User: What surface does this 82-residue minibinder cover on its target, a cupin type-2 domain-containing protein from Rhodobacterales?

Target: MMIMQPGSKSSLRHWHETEDEFVMVTQGELVLVTDERETTVRPGDCATFAAGDTNGHHLINRSQTEARFLVVGTKVEKDVCTYSDVDLRVEINGENDRFTRKDGTDLK

Starting binder: VRLIGENVVKVTEVVVEVRRDPENPDRLIVELELTLVMKEDGSTITLYTDEEDMTREEYREYIRILREDFPNVEVEEVEVDQ

Co-folded model of the target and the binder:
């Protein structure tokens, strides 16, 4: 269960190479932000984010009340998460994360 | 990205599976099961969240939130052995 205070974001906007994600709003009102649009989502609204779809996503609470959503992802041992709005990606291998720029170079 | 807005007619089942964390017996490992009825065809799907490790106090708050968010469905708590 993700609990979102007014003005908060669920994450940096991103997409996954191998993890599929499903979200469902359970309370309040959120804004789903993708490459091309912002969509208001309400309790009972769902979204899916297929693995390899480069259209990055996150949720923003632009209301004045607490909002909540459930997230379900496929369990994968290895993944790459790419952030849409910053020059950042993360290579995920179990619980080991390696952050790089999008060209694969280390941040340092 | 596929938005499936307004496609869930209702949640018919909310089941919380809970067990003690074998590595930290004062903590609980929790998994949520939801059964949804879809608007388009009336079909049902069952979703399982990832397991979440929490304190007993966090678990009480989690159950309170579930009952608030699903007021028309009985939240069933199921203790799972091992």
């Amino acid at each position: 269960m993700m609990i979102m205070q007014p003005g908060s974001k669920s994450s940096l906007r991103h997409w996954h190479e191998t993890e599929d994600e499903f979200v469902m709003v359970t309370q309040g009102e959120l804004v789903l932000v993708t490459d091309e649009r912002e969509t208001t989502v309400r309790p009972g609204d769902c979204a899916t984010f297929a693995a390899g779809d480069t259209n990055g996503h996150h949720l923003i609470n632009r209301s004045q009340t607490e909002a909540r959503f459930l997230v379900v992802g496929t369990k994968v041992e290895k993944d790459v998460c790419t952030y849409s709005d910053v020059d950042l990606r993360v290579e995920i291998n179990g619980e080991n994360d390696r952050f790089t720029r999008k060209d694969g170079t280390d941040l340092k | 990205v596929r938005l499936i807005g307004e496609n869930v007619v209702k949640v018919t089942e909310v089941v919380v599976e809970v067990r003690r964390d074998p590595e930290n017996p004062d903590r609980l490992i929790v998994e949520l099961e939801l059964t949804l009825v879809m608007k388009e065809d009336g079909s049902t799907i069952t979703l399982y969240t990832d397991e979440e490790d929490m304190t007993r106090e966090e678990y009480r708050e989690y159950i309170r939130i579930l009952r608030e968010d699903f007021p028309n469905v009985e939240v069933e708590e199921v203790e799972v052995d091992q």

Advisor: It covers a largely hydrophobic sheet, including target F22, M24 and L70, with T26 and R68 to one side. The binder's first strand pairs with target C46 and T48. All structures and binding effects here are a model's predictions, not measurements. Each step modifies the parent, the best design so far.

User: The first step is E52I/I65G/D69A. Binder E52 grazes target M1, I65 packs against target R68, and D69 links to target T26 and R68. Stronger or weaker?

Advisor: Weaker, by prediction, so the parent stays. No reliable pose emerges. Losing D69's hydrogen bond and salt bridge may hurt, as may a flexible glycine in the helix.

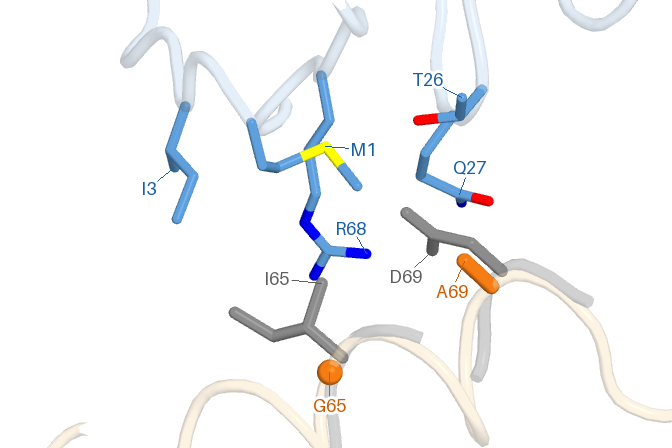
D69A and I65G overlaid on the parent's pose near target T26 and R68, with old side chains gray, new ones orange and target residues blue. Throughout, dashed lines are the polar contacts of just the one model drawn; the text counts only contacts that most of the models share.

User: Could L3I/V11T/L47M cost some grip? Binder L3 rests on target T39 and A47, V11 skims target M24, and L47 meets target F22.

Advisor: No, the predicted grip tightens, and this becomes the parent. Binder I3 touches target L32 and T39, T11 still skims, and M47 reaches target V72 as well as F22. Broader hydrophobic contact may help, but no swap is isolated.

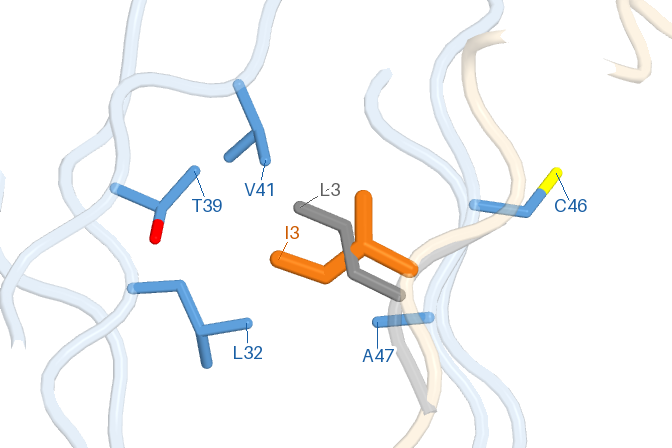
L3I beside target L32, T39 and A47.

User: Does D50E/F70Y destabilize the association? Binder D50 brushes target G73 and K75, while F70 lies against target M24, T26 and L70.

Advisor: Yes, predicted stability falls sharply, and the placement becomes uncertain. Tyrosine's hydroxyl may suit that mostly nonpolar patch poorly, though D50E could also be responsible.

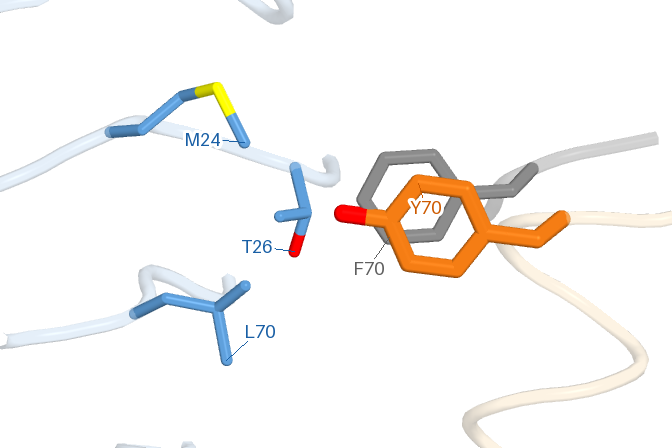
F70Y beside target M24, T26 and L70.

User: Could M47R/D50E boost binding? Binder M47 covers target F22 and V72, and D50 is peripheral.

Advisor: No, it is predicted to reduce binding greatly, with no dependable pose. Burying a charge against those hydrophobic residues is plausibly costly, although D50E is again present.

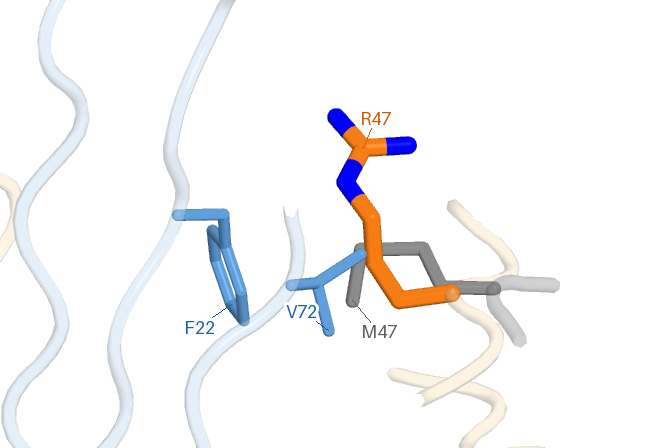
M47R beside target F22 and V72.

User: Does L34V/D69E gain or lose affinity? Binder L34 contacts target L70, and D69 bridges target T26 and R68.

Advisor: It is expected to lose a great deal, and the model cannot place it confidently. Valine may fall short, while the longer glutamate may misalign the polar contacts.

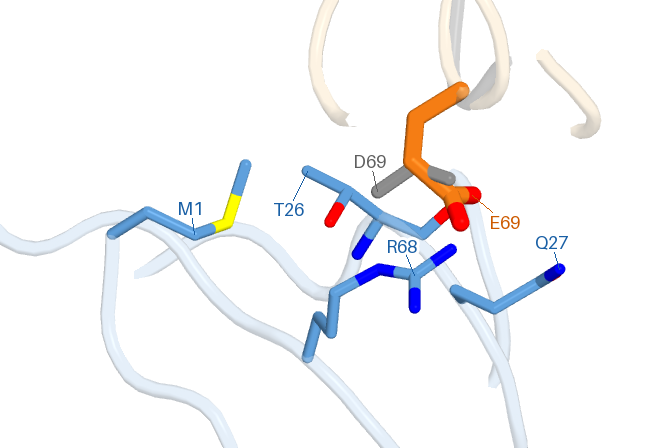
D69E overlaid on the parent's pose near target T26 and R68.

User: Is V1G/M47L/I65L stronger or weaker? Binder V1 nestles among target T34, F49 and N55, with a backbone bond to D53. Binder M47 covers target F22 and V72, and I65 meets target R68.

Advisor: Much weaker, as modelled. Binder G1 merely grazes target T48, and L47 keeps only target F22. Binder L65 and L66 pick up target M1, but that apparently cannot offset losing the valine anchor.

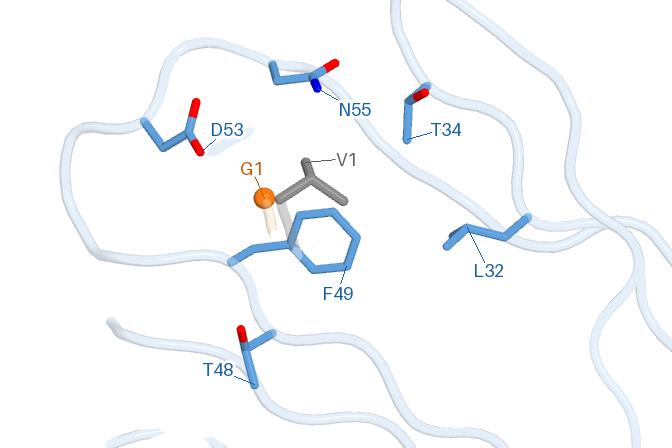
V1G near target T34, T48, F49 and N55.

User: Could V9A/E68H cost grip? Binder V9 skims target G44 and C46, and E68 forms a salt bridge with target R68.

Advisor: Yes, the computed grip loosens greatly, leaving no trustworthy pose. Mostly neutral histidine cannot replace that charge pair, and alanine might weaken the binder's strand.

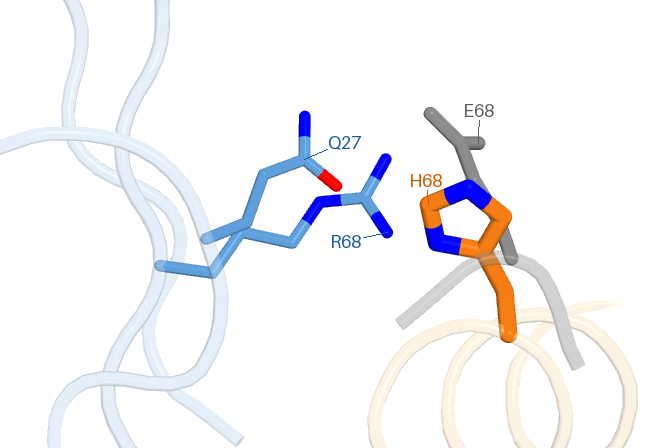
E68H beside target Q27 and R68.

User: Does V1R/I65D destabilize the association? The old side chains sit by target F49 and R68, respectively.

Advisor: Yes, it is predicted to be less stable. The binder shifts: its R1 moves to target G44, its D65 finds no lasting partner, and its R2 loses the pairing with target T48. Both positions seem to prefer nonpolar packing to charge.

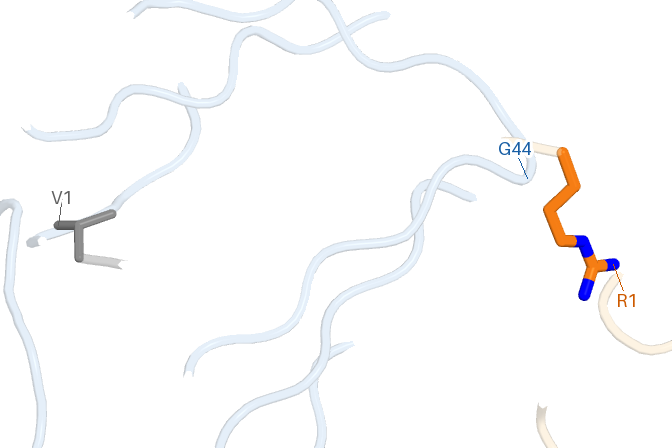
V1R near target G44, with the parent overlaid on the new pose.

User: Could I3L/E6P/M47L boost binding? Binder I3 touches target L32 and T39, E6 has no steady partner, and M47 covers target F22 and V72.

Advisor: Yes, predicted binding improves, making this the parent. Binder L3 returns to target T39 and A47, L47 keeps both contacts, and P6 settles against target G44 and D45. Proline may stiffen the loop while removing an acid near D45, though the two reversions could contribute.

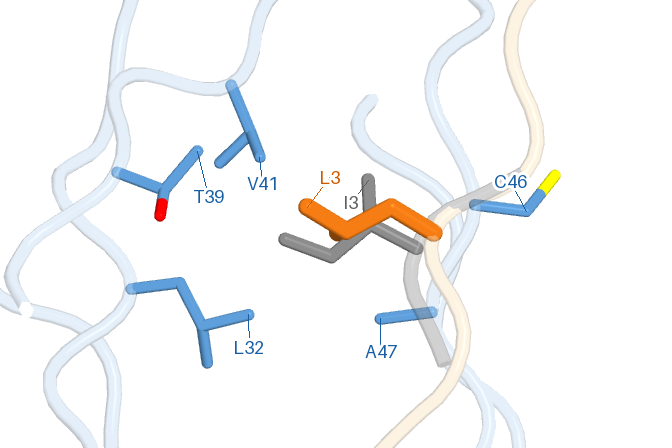
I3L beside target L32, T39 and A47.

User: Does L36F/L47F gain or lose affinity? Both binder leucines meet target F22, with L36 also on target M24 and L47 on target V72.

Advisor: Predicted affinity drops steeply. The rings keep the same partners, while binder L3 loses target A47. The contacts explain little, though crowding is possible.

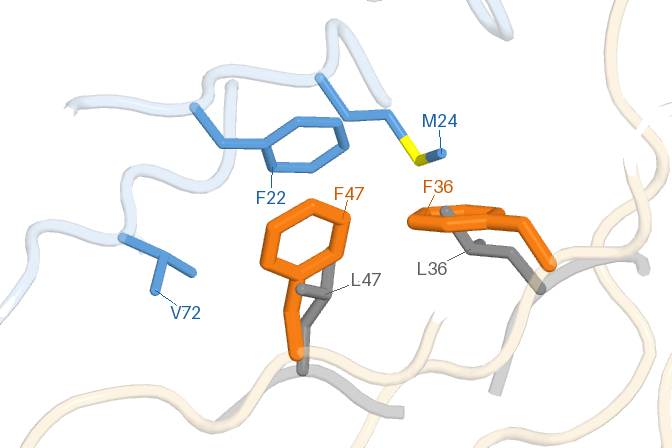
L36F and L47F against target F22, M24 and V72.

User: Is Y62R/I65L stronger or weaker? Binder Y62 rests on target M1, and I65 on target R68.

Advisor: Stronger, by prediction, so it becomes the parent. Binder R62 keeps target M1, while L65 spans target M1, I3 and R68. Binder L66 also meets M1, and E52 hydrogen-bonds to that residue's backbone. The helix seems to enclose the target's N-terminus better. I65L also appeared in a losing step, perhaps outweighed there by V1G.

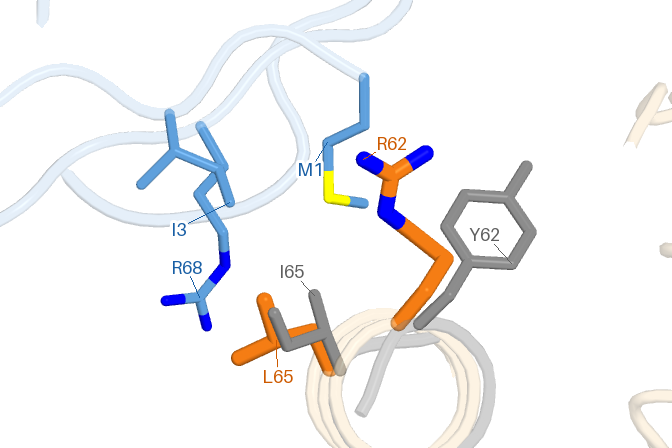
I65L and Y62R beside target M1, I3 and R68.

User: Could L36F/T49S/D50P cost grip? Binder L36 lies on target F22 and M24, while T49 and D50 graze the target around V71.

Advisor: Yes, the modelled grip loosens markedly. These positions keep their partners, but binder E52 loses its bond to target M1. Ring bulk or an altered loop might be responsible; the contacts don't settle it.

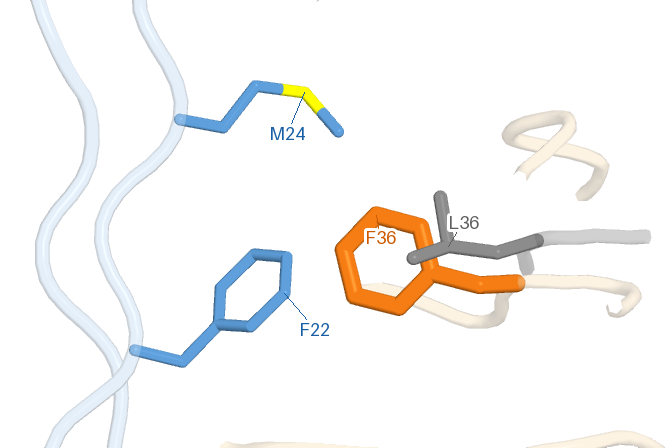
L36F against target F22 and M24.

User: Does P6K/V9I destabilize the association? Binder P6 sits on target G44 and D45, and V9 brushes target C46.

Advisor: Yes, considerably, in the prediction. Binder K6 hydrogen-bonds with target P43 and D45, I9 has no steady contact, and L3 loses target A47. The new bonds may not repay the loss of proline's rigidity and packing.

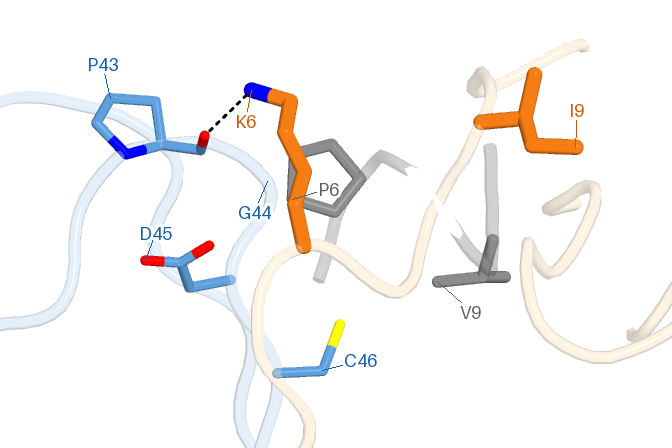
P6K and V9I near target P43, G44, D45 and C46.

User: Could V1G/V37I/F70L boost binding? Binder V1 holds target F49 and D53, V37 has no regular partner, and F70 covers target M24, T26 and L70.

Advisor: No, binding is expected to fall greatly. Binder G1 and I37 have no stable contacts, and L70 only skims the old patch. Binder L34 and L47 gain contacts, but the pairing with target T48 and some central packing disappear. Shrinking two anchors probably unseats the interface.

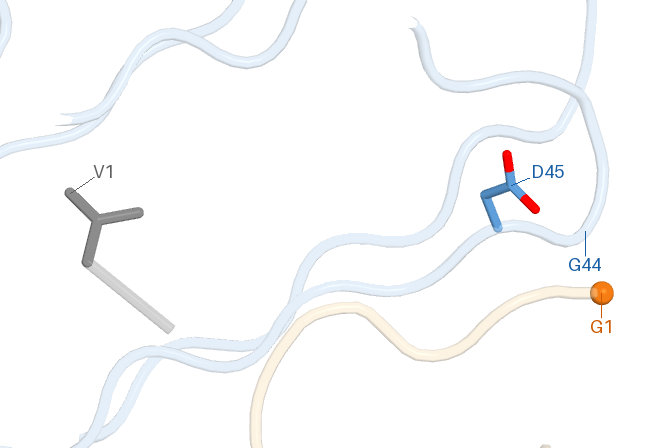
V1G near target G44 and D45, with the parent overlaid on the new pose.

User: Does V1E/L36F/E52M gain or lose affinity? Binder V1 meets target F49, L36 meets target F22 and M24, and E52 bonds to target M1.

Advisor: It is predicted to lose heavily, and no convincing pose results. Glutamate brings charge toward an aromatic ring and the acidic target D53, while methionine cannot replace E52's bond. L36F may add crowding.

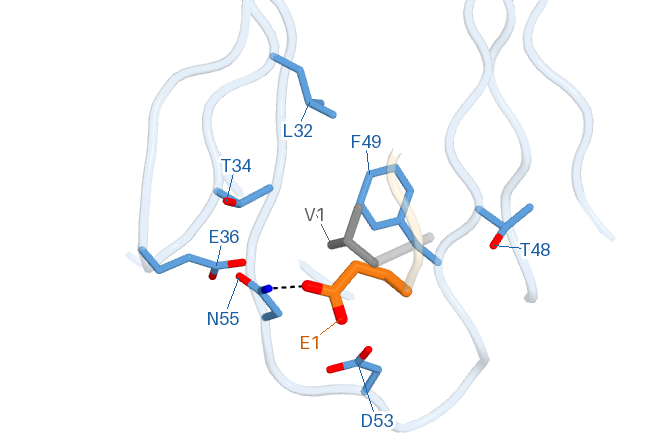
V1E near target T34, F49 and D53.

User: Is V1H/R2N/T49L stronger or weaker? Binder V1 touches target F49, R2 pairs with target T48, and T49 grazes target V71 and V72.

Advisor: Far weaker, as computed, with an unresolved pose. R2 pairs through its backbone, but asparagine favors strands less, and histidine may fit the valine site poorly.

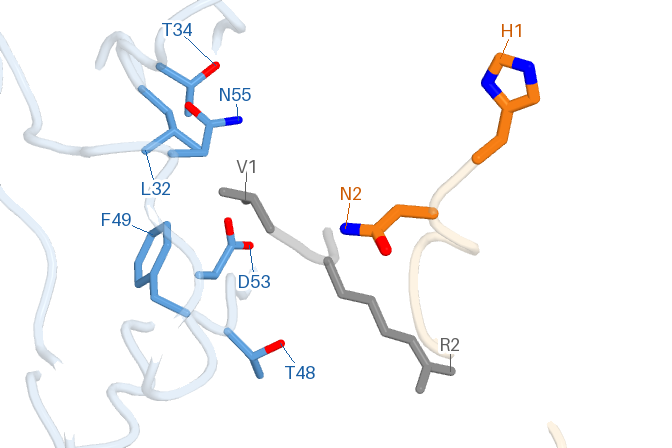
R2N and V1H overlaid on the parent's pose near target T48 and F49.

User: Could V1I/E68Y/D69E cost grip? Binder V1 rests on target F49, both acids pair with target R68, and D69 also bonds to target T26.

Advisor: Yes, the predicted grip loosens greatly, and the pose is doubtful. Removing one acid and lengthening the other may disrupt that polar cluster, so V1I cannot be judged alone.

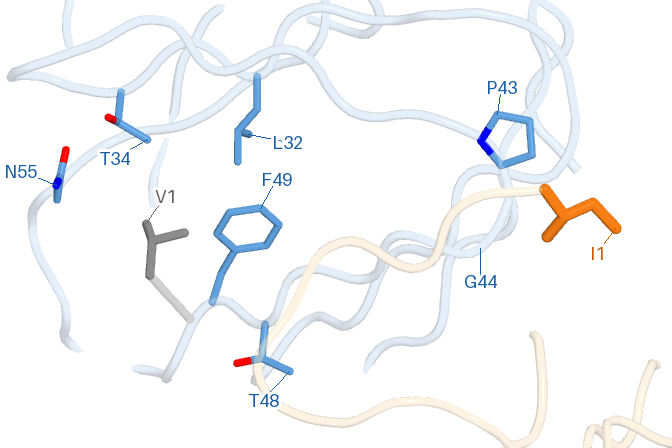
V1I overlaid on the parent's pose near target T34, F49 and N55.

User: Which design comes out best, and what does this target want?

Advisor: The best carries E6P/V11T/Y62R/I65L. It has a confidently modelled interface and is predicted to bind far better than the start.

Final binder: VRLIGPNVVKTTEVVVEVRRDPENPDRLIVELELTLVMKEDGSTITLYTDEEDMTREEYRERIRLLREDFPNVEVEEVEVDQ

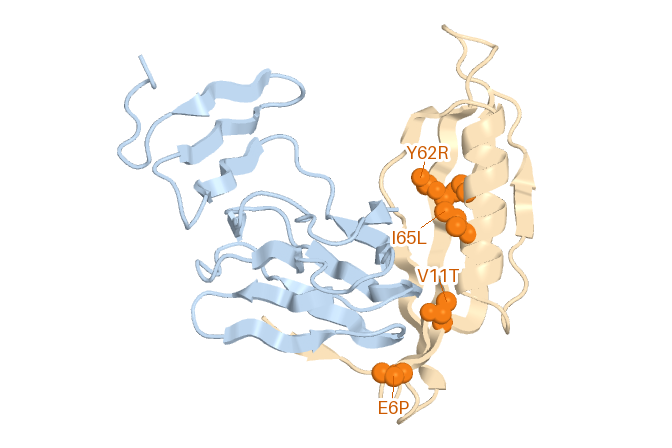
The final complex, with the target pale blue, the binder pale orange and side chains that differ from the start as orange spheres.

Because the swaps came in groups, individual preferences remain inferences. The predictions favor a binder strand paired with target C46 and T48, with valine at position 1, an aliphatic residue at 3 and proline at 6. Binder leucines 32, 34, 36 and 47, together with F70, cover the hydrophobic sheet. On the binder's helix, R62, L65 and L66 gather around target M1, helped by E52 from a strand, while E68 and D69 pair with target R68.

The predictions argue against charge at binder positions 1, 47 and 65, larger rings in place of L36 and L47, shrinking V1 or F70, and disturbing either helix acid.